User: The target is a type II toxin-antitoxin system HicB family antitoxin from Lactobacillaceae.

Target sequence: MKTVDHIVAYPIIIKYVADNSGYPYLVTIPDLNNSMTEGKSVENAIAMAKDYIGTTSLVEELPKSNYTLPKANKGETVTLIRVNVSEYKRKNDIIS

Starting nanobody, numbered sequentially along the chain: EVQLVESGGGLVQAGGSLRLSCVASGISIFLKSMAWYRQPPGNERDWVATIINRYTDYADSVKGRFTVSRDNAKNTLYLQMNSLEPEDTATYYCWDRSREIWGQGTLVTVSS

Predicted complex (target, then binder):
């Protein structure tokens, strides 16, 4: 028997906000209805976005992948991230 | 309309425990960046704890004594406060960073 992992990809928008929050890198995920998360660095913000998407897949159906990057506004970093949804479901099935 | 409503405050003796609740309506709190702040009488609001995705972080003054958590089914954020000290006396607020929305606050008074 053979199974194929389900991998999704979405653009994210990362913006630096100096607000003393400890998490100055705000992430917006347009394809998830502009859901937001945050990070301590650009690298951490990417990791937090992947975790957000993967965890969301445990309780909701995700939209189709989107490979089209939006245009970055001043001060924004736009990148495409990939998340192995099947792996998240295997590792985190205790979240209902 | 997004609303946050805190409850569970009250008077407690030093060394005691209290559990605060923050019920959200109009949004799901699932994975969102939410925080507890407190405002001691006559002072500014101080950060207490943050929950973001599945991670938590705490101010040094409460670390090991307070625990933030959320119940997705009840759309409720919690703050479990143990080993309370008089210095913990404050109005406690929950806060949603993305919408910049505060609750009304719940008063905690810790007597010596």
């Amino acid at each position: 028997m053979k199974t194929v992992d389900h991998i999704v990809a979405y653009p994210i928008i990362i913006k630096y906000v100096a607000d003393n929050s400890g998490y100055p890198y705000l992430v917006t995920i347009p394809d998830l209805n502009n859901s937001m998360t945050e990070g301590k660095s650009v690298e951490n913000a990417i990791a937090m976005a992947k975790d957000y998407i993967g965890t969301t897949s445990l309780v909701e159906e995700l939209p189709k992948s989107n490979y089209t990057l939006p245009k970055a506004n001043k001060g924004e970093t736009v990148t495409l991230i990939r998340v192995n949804v099947s792996e998240y479901k295997r590792k985190n099935d205790i979240i209902s | 309309e997004v609303q946050l409503v805190e409850s569970g405050g009250g008077l407690v003796q030093a060394g005691g425990s209290l559990r605060l609740s923050c019920v959200a309506s109009g949004i799901s709190i699932f994975l969102k960046s939410m925080a507890w702040y407190r405002q001691p009488p006559g002072n500014e609001r101080d950060w207490v704890a943050t929950i973001i995705n599945r991670y938590t972080d705490y101010a040094d003054s409460v670390k090991g004594r307070f625990t933030v958590s959320r119940d997705n089914a009840k759309n409720t954020l919690y703050l479990q406060m143990n080993s309370l000290e008089p210095e913990d006396t404050a109005t406690y607020y929950c806060w949603d960073r993305s919408r910049e929305i505060w609750g009304q606050g719940t008063l905690v008074t810790v007597s010596s």

All structures and binding outcomes here are computed predictions for the target–binder pair, not measurements.

What does the binder mutation S98V do in the first round?

Reply: S98, in CDR3, only grazes the target's M36. The mutation is predicted to be harmless, leaving the design about level. Valine rests against M36, and the binder's Y55 gains contact with target D51, but this extra packing appears to add little. The starting design remains the reference, the best so far and the base for the next mutation.

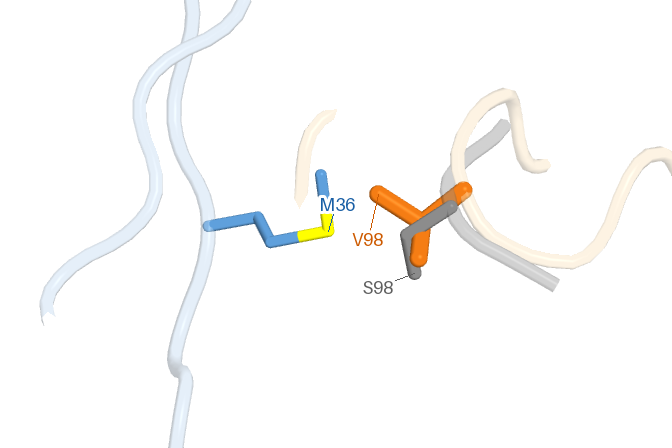
S98V beside target M36, with the old side chain gray, the new one orange and target residues blue. The close-ups each come from a single predicted structure, whose polar contacts are dashed; some don't hold up in repeat predictions, and the text doesn't count them.

User: What about I52V?

Reply: I52, in CDR2, lies against the target's Y23, T37, E38 and M48. Trimming it to valine is predicted to be helpful. All four neighbors are retained, and the binder's T50 now meets target Y23, so the loop may settle more comfortably with one methylene fewer. I52V enters the reference.

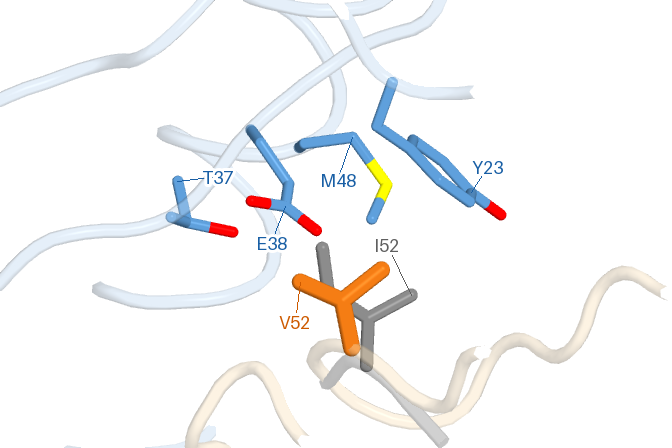
I52V among target Y23, T37, E38 and M48.

User: How does R54M fare?

Reply: R54, also in CDR2, forms a salt bridge with the target's D51. The prediction is that methionine is harmful here. It finds no lasting contact with the target, probably because it offers length without the charge or hydrogen-bond donors that suit this polar patch. R54 stays.

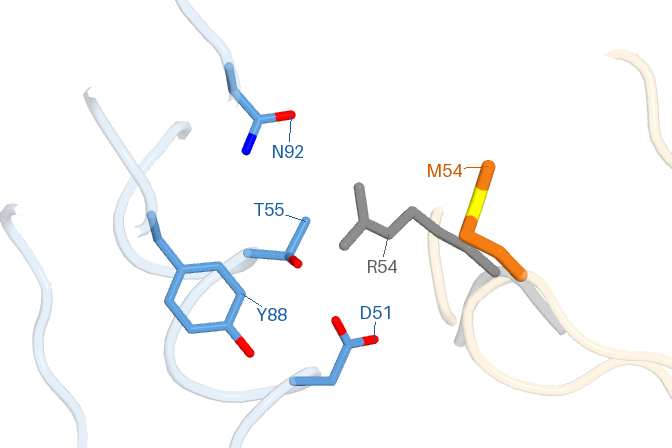
R54M with target D51, T55, Y88 and N92.

User: And F30L+N53S together?

Reply: F30, in CDR1, rests on the target's V59. N53, in CDR2, hydrogen-bonds to target T37, D51 and the M48 backbone, and packs against M48 and Y52. The pair is predicted to be very harmful. The binder can no longer be placed reliably, so there are no new contacts to interpret. Serine may be too short for asparagine's bonds, but this round cannot separate the two mutations. Neither is kept.

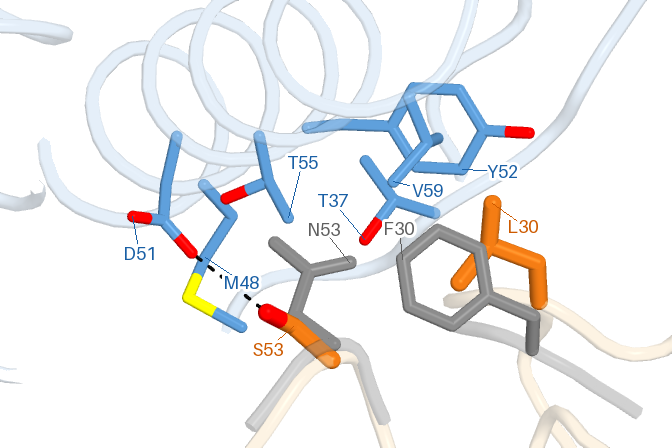
F30L+N53S with target T37, M48, D51, Y52, T55 and V59.

User: What happens with T56D?

Reply: T56, in CDR2, just brushes the target's Y23. Aspartate is predicted to be harmless, with no real gain either. It makes the same glancing contact, which suggests that this side chain contributes little to the interface. The reference keeps T56.

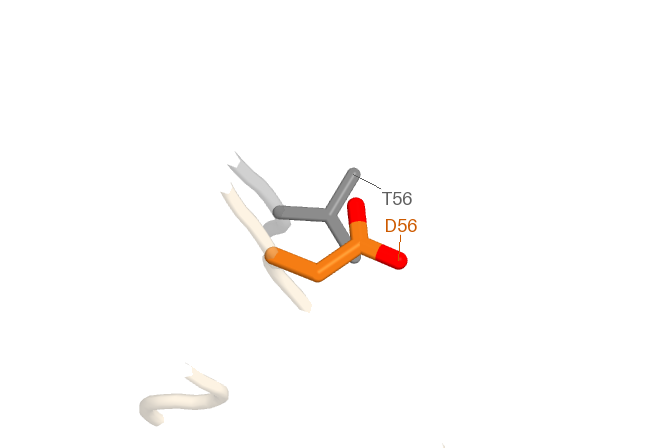
T56D, with no target residue near enough to be drawn.

User: What does S33R do?

Reply: S33, in CDR1, hydrogen-bonds to the target's E38. This mutation is predicted to be harmful. Arginine does pack against E38 and form a salt bridge with it, but the binder's T50 loses contact with target Y23. Accommodating the bulk probably costs more than the charge pair returns, and serine stays.

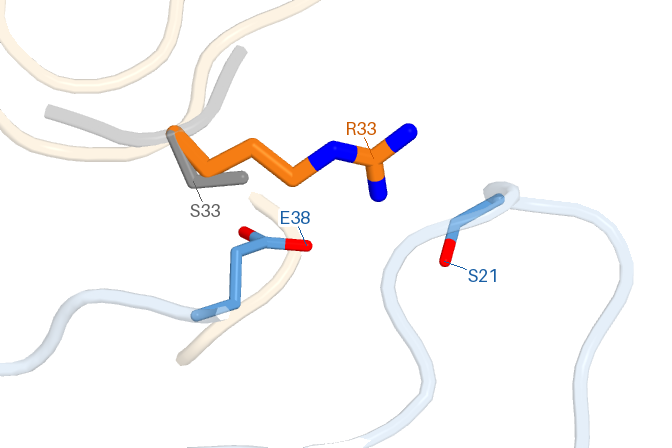
S33R near target S21 and E38.

User: And S33G, at the same position?

Reply: This removes the hydroxyl with which serine can bond to target E38. The change is predicted to be harmless, about even with the reference. Glycine hardly reaches E38, so that hydrogen bond appears dispensable. With nothing gained, the reference is unchanged.

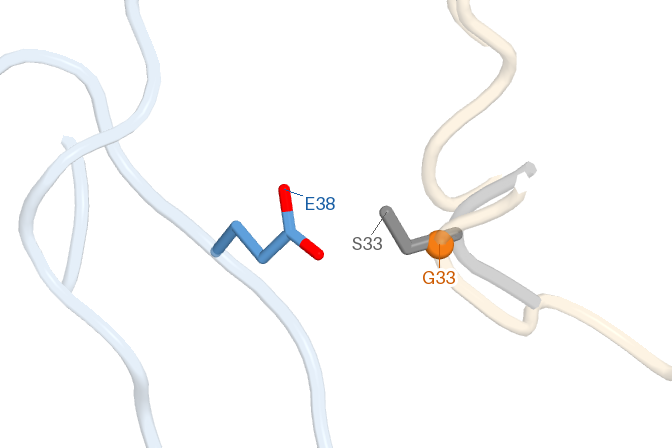
S33G beside target E38.

User: How does N53Y turn out?

Reply: N53 links the target's T37, D51 and M48 backbone through hydrogen bonds. Tyrosine in its place is predicted to be severely harmful, and the model finds no trustworthy binding arrangement. A compact amide can both donate and accept hydrogen bonds in a tight space, and a large aromatic ring likely cannot reproduce that geometry. N53 is retained.

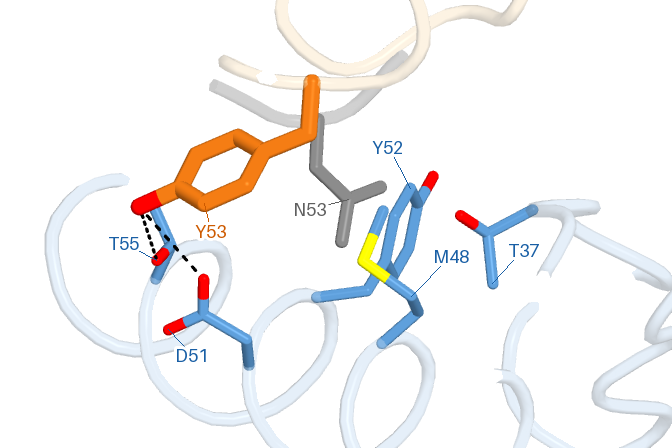
N53Y with target T37, M48, D51, Y52 and T55.

User: What about F30L alone?

Reply: The F30 ring sits on the target's V59, in a helix. Leucine is predicted to be harmful and is not adopted. It still touches V59, and the binder's L31 gains contact with target T56, so the contacts alone don't explain the decline. Perhaps a flat ring covers this surface better. Because F30L+N53S fares much worse, N53S probably adds damage of its own.

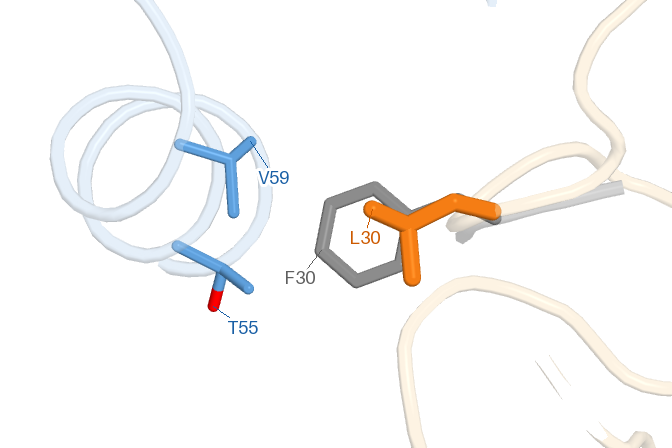
F30L next to target T55 and V59.

User: And F30S?

Reply: Here the ring on target V59 gives way to a small polar group. That is predicted to be harmful. Serine has no stable partner, and the binder's V52 also loses contact with target T37. The likely cost is the loss of hydrophobic cover over V59. F30 stays.

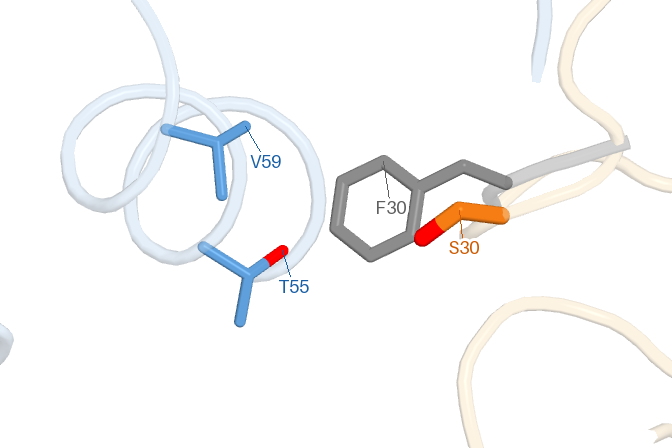
F30S next to target T55 and V59.

User: What comes of D57E+S98H?

Reply: In the current reference, D57 in CDR2 touches the target's Y23 and K40, forming a salt bridge with the lysine, while S98 leans on target M36. Together the mutations are predicted to be helpful. E57 keeps the Y23 contact and the salt bridge. H98 spans target M36 and T37 and hydrogen-bonds to E38, although the binder's R97 loses contact with target L26. Histidine's wider reach along this strand is a plausible reason, but neither mutation is tested alone. Both join the reference.

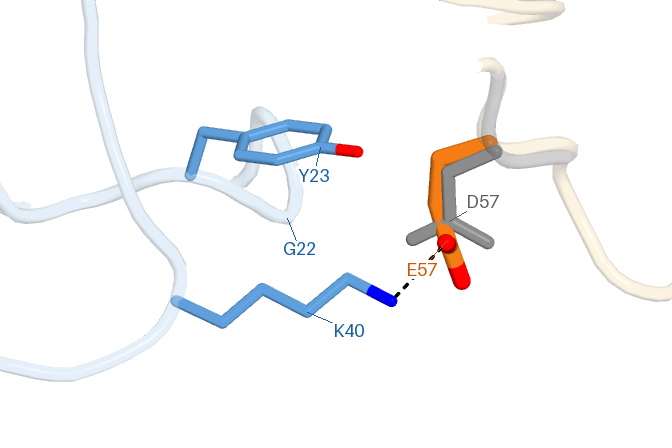
D57E with target G22, Y23 and K40.

User: How about F30I on that background?

Reply: F30 still lies against target V59. Isoleucine is predicted to be harmful. It makes no consistent contact, suggesting that hydrophobicity is not enough without phenylalanine's reach and shape. The reference holds.

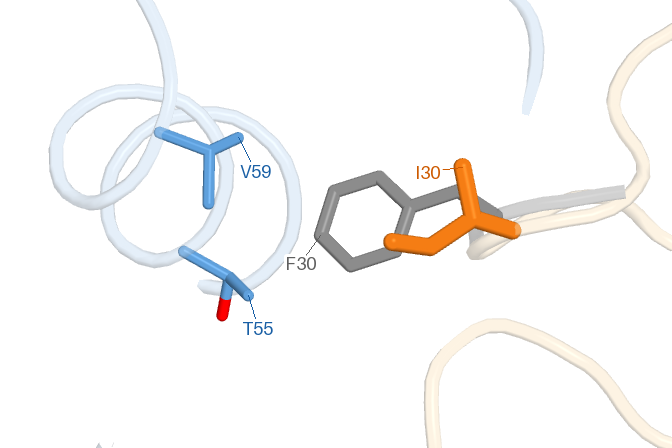
F30I near target T55 and V59.

User: What is the effect of R97Y+H98F?

Reply: R97, in CDR3, forms salt bridges with the target's D19 and E38 and hydrogen-bonds to its Y23 backbone. H98 touches target M36 and T37 and bonds to E38. Replacing both is predicted to be strongly harmful. Y97 merely rests against E38, and F98 packs against target L26, M36 and E38 with no hydrogen bond. The bonds from binder K32 to target Y52 and from binder S33 to E38 also disappear. Aromatic packing seems a poor substitute for polar pairing at this acidic patch, though each mutation's share is unknown. Both are dropped.

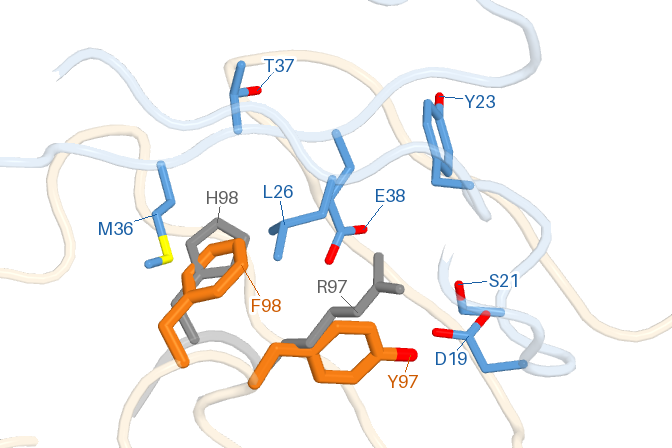
R97Y+H98F with target D19, S21, Y23, L26, M36, T37 and E38.

User: And V52R+E100K?

Reply: V52 touches the target's Y23, T37, E38 and M48, whereas E100, in CDR3, has no regular partner on the target. This combination is predicted to be helpful. R52 keeps those neighbors except T37 and adds a salt bridge to E38, while K100 remains unengaged. Binder F30, R54 and Y55 gain contacts with target T56, T55 and D51, respectively, and binder K32, W47 and T50 lose theirs with target Y52, S21 and Y23.

Arginine may suit the site because its stem packs while its tip pairs with the acid. E100K could also contribute through overall charge, so the credit stays with the pair, and both pass into the reference.

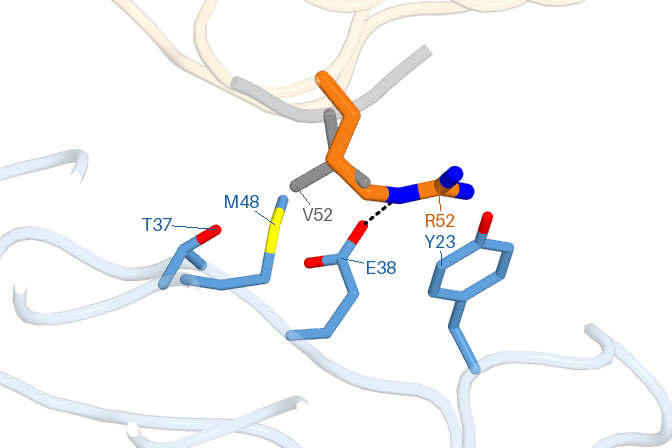
V52R among target Y23, T37, E38 and M48.

User: What does S33P do?

Reply: S33 still hydrogen-bonds to target E38. Proline is predicted to be helpful. It trades that bond for packing against target T37 and E38. The binder's H98 gains contact with target L26 and a hydrogen bond to the T37 backbone, and binder N53 packs against target Y52, though binder E57 lets go of target Y23. A compact, rigid ring may fit the strand and steady CDR1. S33P is carried forward.

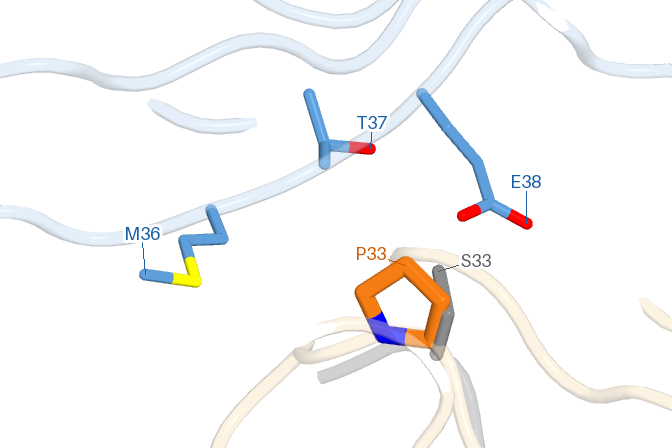
S33P beside target M36, T37 and E38.

User: How does K32R+R52S fare?

Reply: K32, in CDR1, skims the target's M36 and Y52. R52 lies against target Y23, E38 and M48, with a salt bridge to E38. The predicted effect is very harmful. R32 holds no stable contact, and S52 reaches only E38, through packing and a hydrogen bond. Binder P33 and W47 pick up contacts, but F30 loses target Y52 and T56, and R54 loses target T55. Removing the reach and charge at position 52 is a plausible cause, although K32R may contribute. Neither is kept.

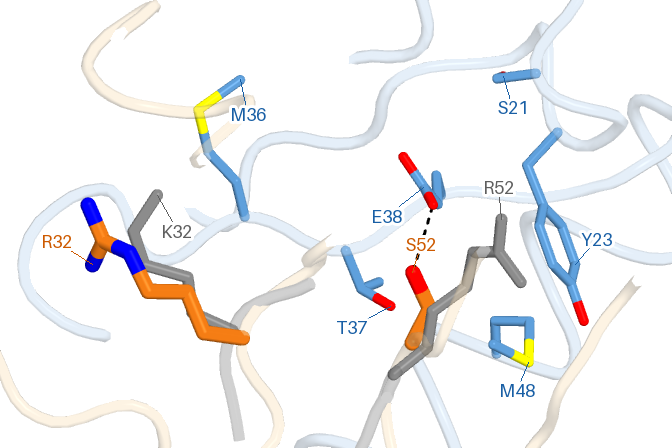
K32R+R52S with target S21, Y23, M36, T37, E38 and M48.

User: What about N53W+R54H?

Reply: N53 bonds to the target's T37, D51 and M48 backbone, while R54 now touches target T55 and hydrogen-bonds to N92. This pair is predicted to be severely harmful, and no dependable placement of the binder emerges. Tryptophan probably overfills the asparagine site, in line with N53Y, but the effect of R54H cannot be separated out. The reference stands.

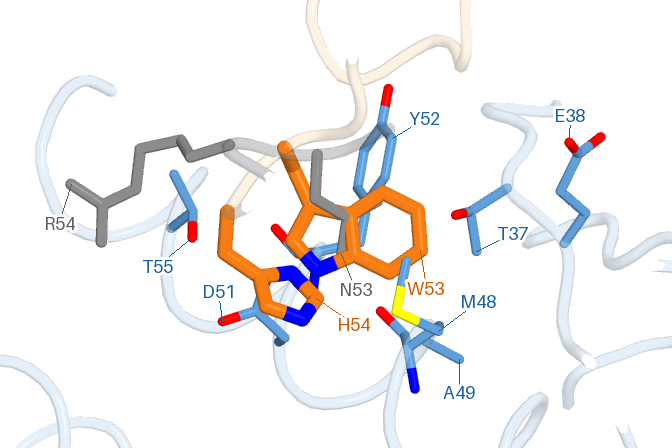
N53W+R54H laid onto the earlier design's pose, with target T37, E38, M48, A49, D51, Y52 and T55.

User: And R52I+R54K?

Reply: R52 supplies packing and a salt bridge to target E38, and R54 meets target T55 and N92. Changing both is predicted to be highly harmful. I52 packs against target Y23, T37, E38 and M48 but cannot pair with a charge. K54 leaves its former partners for a salt bridge with target D51. Binder E57 regains target Y23 and K40, and binder R97 packs against E38, yet these gains apparently fail to replace what the arginines provide. The pair is discarded.

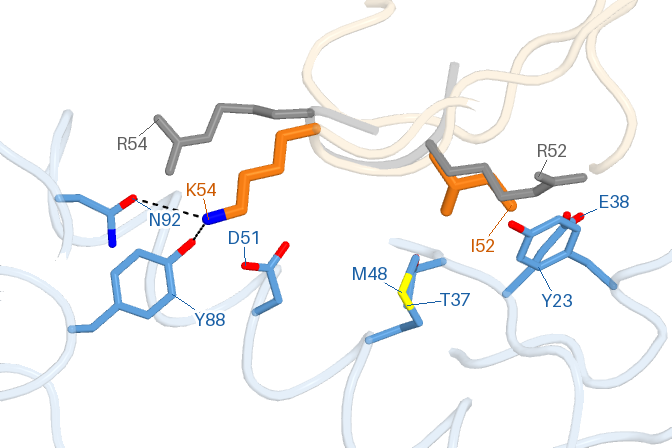
R52I+R54K with target Y23, T37, E38, M48, D51, Y88 and N92.

User: What happens with L31Q+R54K?

Reply: L31, in CDR1, rests on the target's Y52 and T55, and R54 contacts target T55 and N92. The combination is predicted to be harmful. Q31 keeps the packing and adds hydrogen bonds to target T55, T56 and the Y52 backbone, while K54 has no settled contact. Binder F30 gains packing with target Y52, and binder Y55 a bond to target D51. The new hydrogen bonds may barely repay the cost of shedding water, or losing R54 may outweigh them. Neither mutation is adopted.

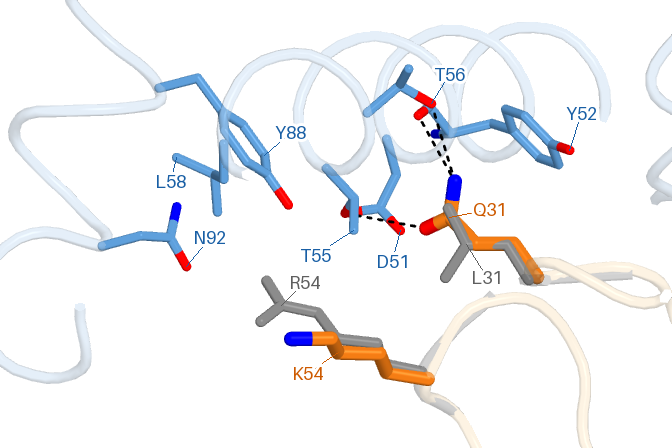
L31Q+R54K with target D51, Y52, T55, T56, L58, Y88 and N92.

User: Which design is best overall?

Reply: It is the reference carrying S33P+I52R+D57E+S98H+E100K, with position 52 reached by way of valine. It is predicted to bind far better than the starting design, and its interface is modeled with confidence.

Final sequence: EVQLVESGGGLVQAGGSLRLSCVASGISIFLKPMAWYRQPPGNERDWVATIRNRYTEYADSVKGRFTVSRDNAKNTLYLQMNSLEPEDTATYYCWDRHRKIWGQGTLVTVSS

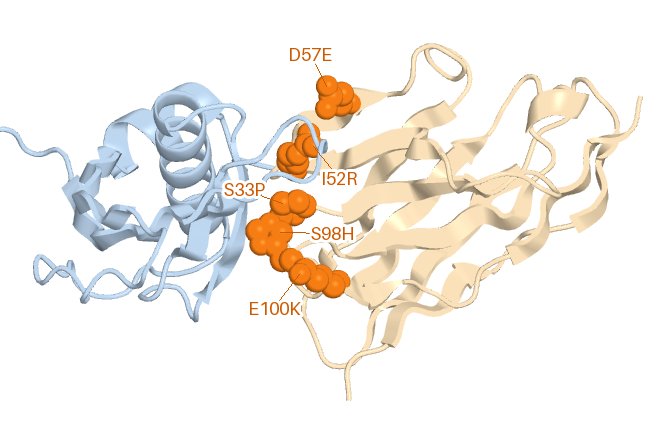
The whole final complex, with the target pale blue, the binder pale orange and the side chains that differ from the start as orange spheres.

User: What does this target want from a binder?

Reply: The predictions favor positive charge and hydrogen-bond donors around the target's E38. Binder R52 and R97 both form salt bridges with it, R97 also reaches target D19, and H98 bonds to E38 while lying along the same strand. Beside them, binder position 33 does best with a compact residue, especially proline, and suffers with arginine despite a salt bridge.

Along the target helix from M48 to V59, the favored binder residues are asparagine at 53 for its close hydrogen bonds, phenylalanine at 30 for its broad ring, and arginine at 54 for its long polar reach, supported by packing from L31 and Y55. Binder position 56 tolerates aspartate, while E57 and K100 make no steady contact in the final complex and their individual value is unresolved.

The predictions argue against bulky aromatics at 53, smaller side chains at 30 and methionine at 54, and against the combinations that remove arginine from 52, 54 or 97. Added contacts alone are a poor guide, since several variants gain hydrogen bonds or salt bridges and are still predicted to bind less well.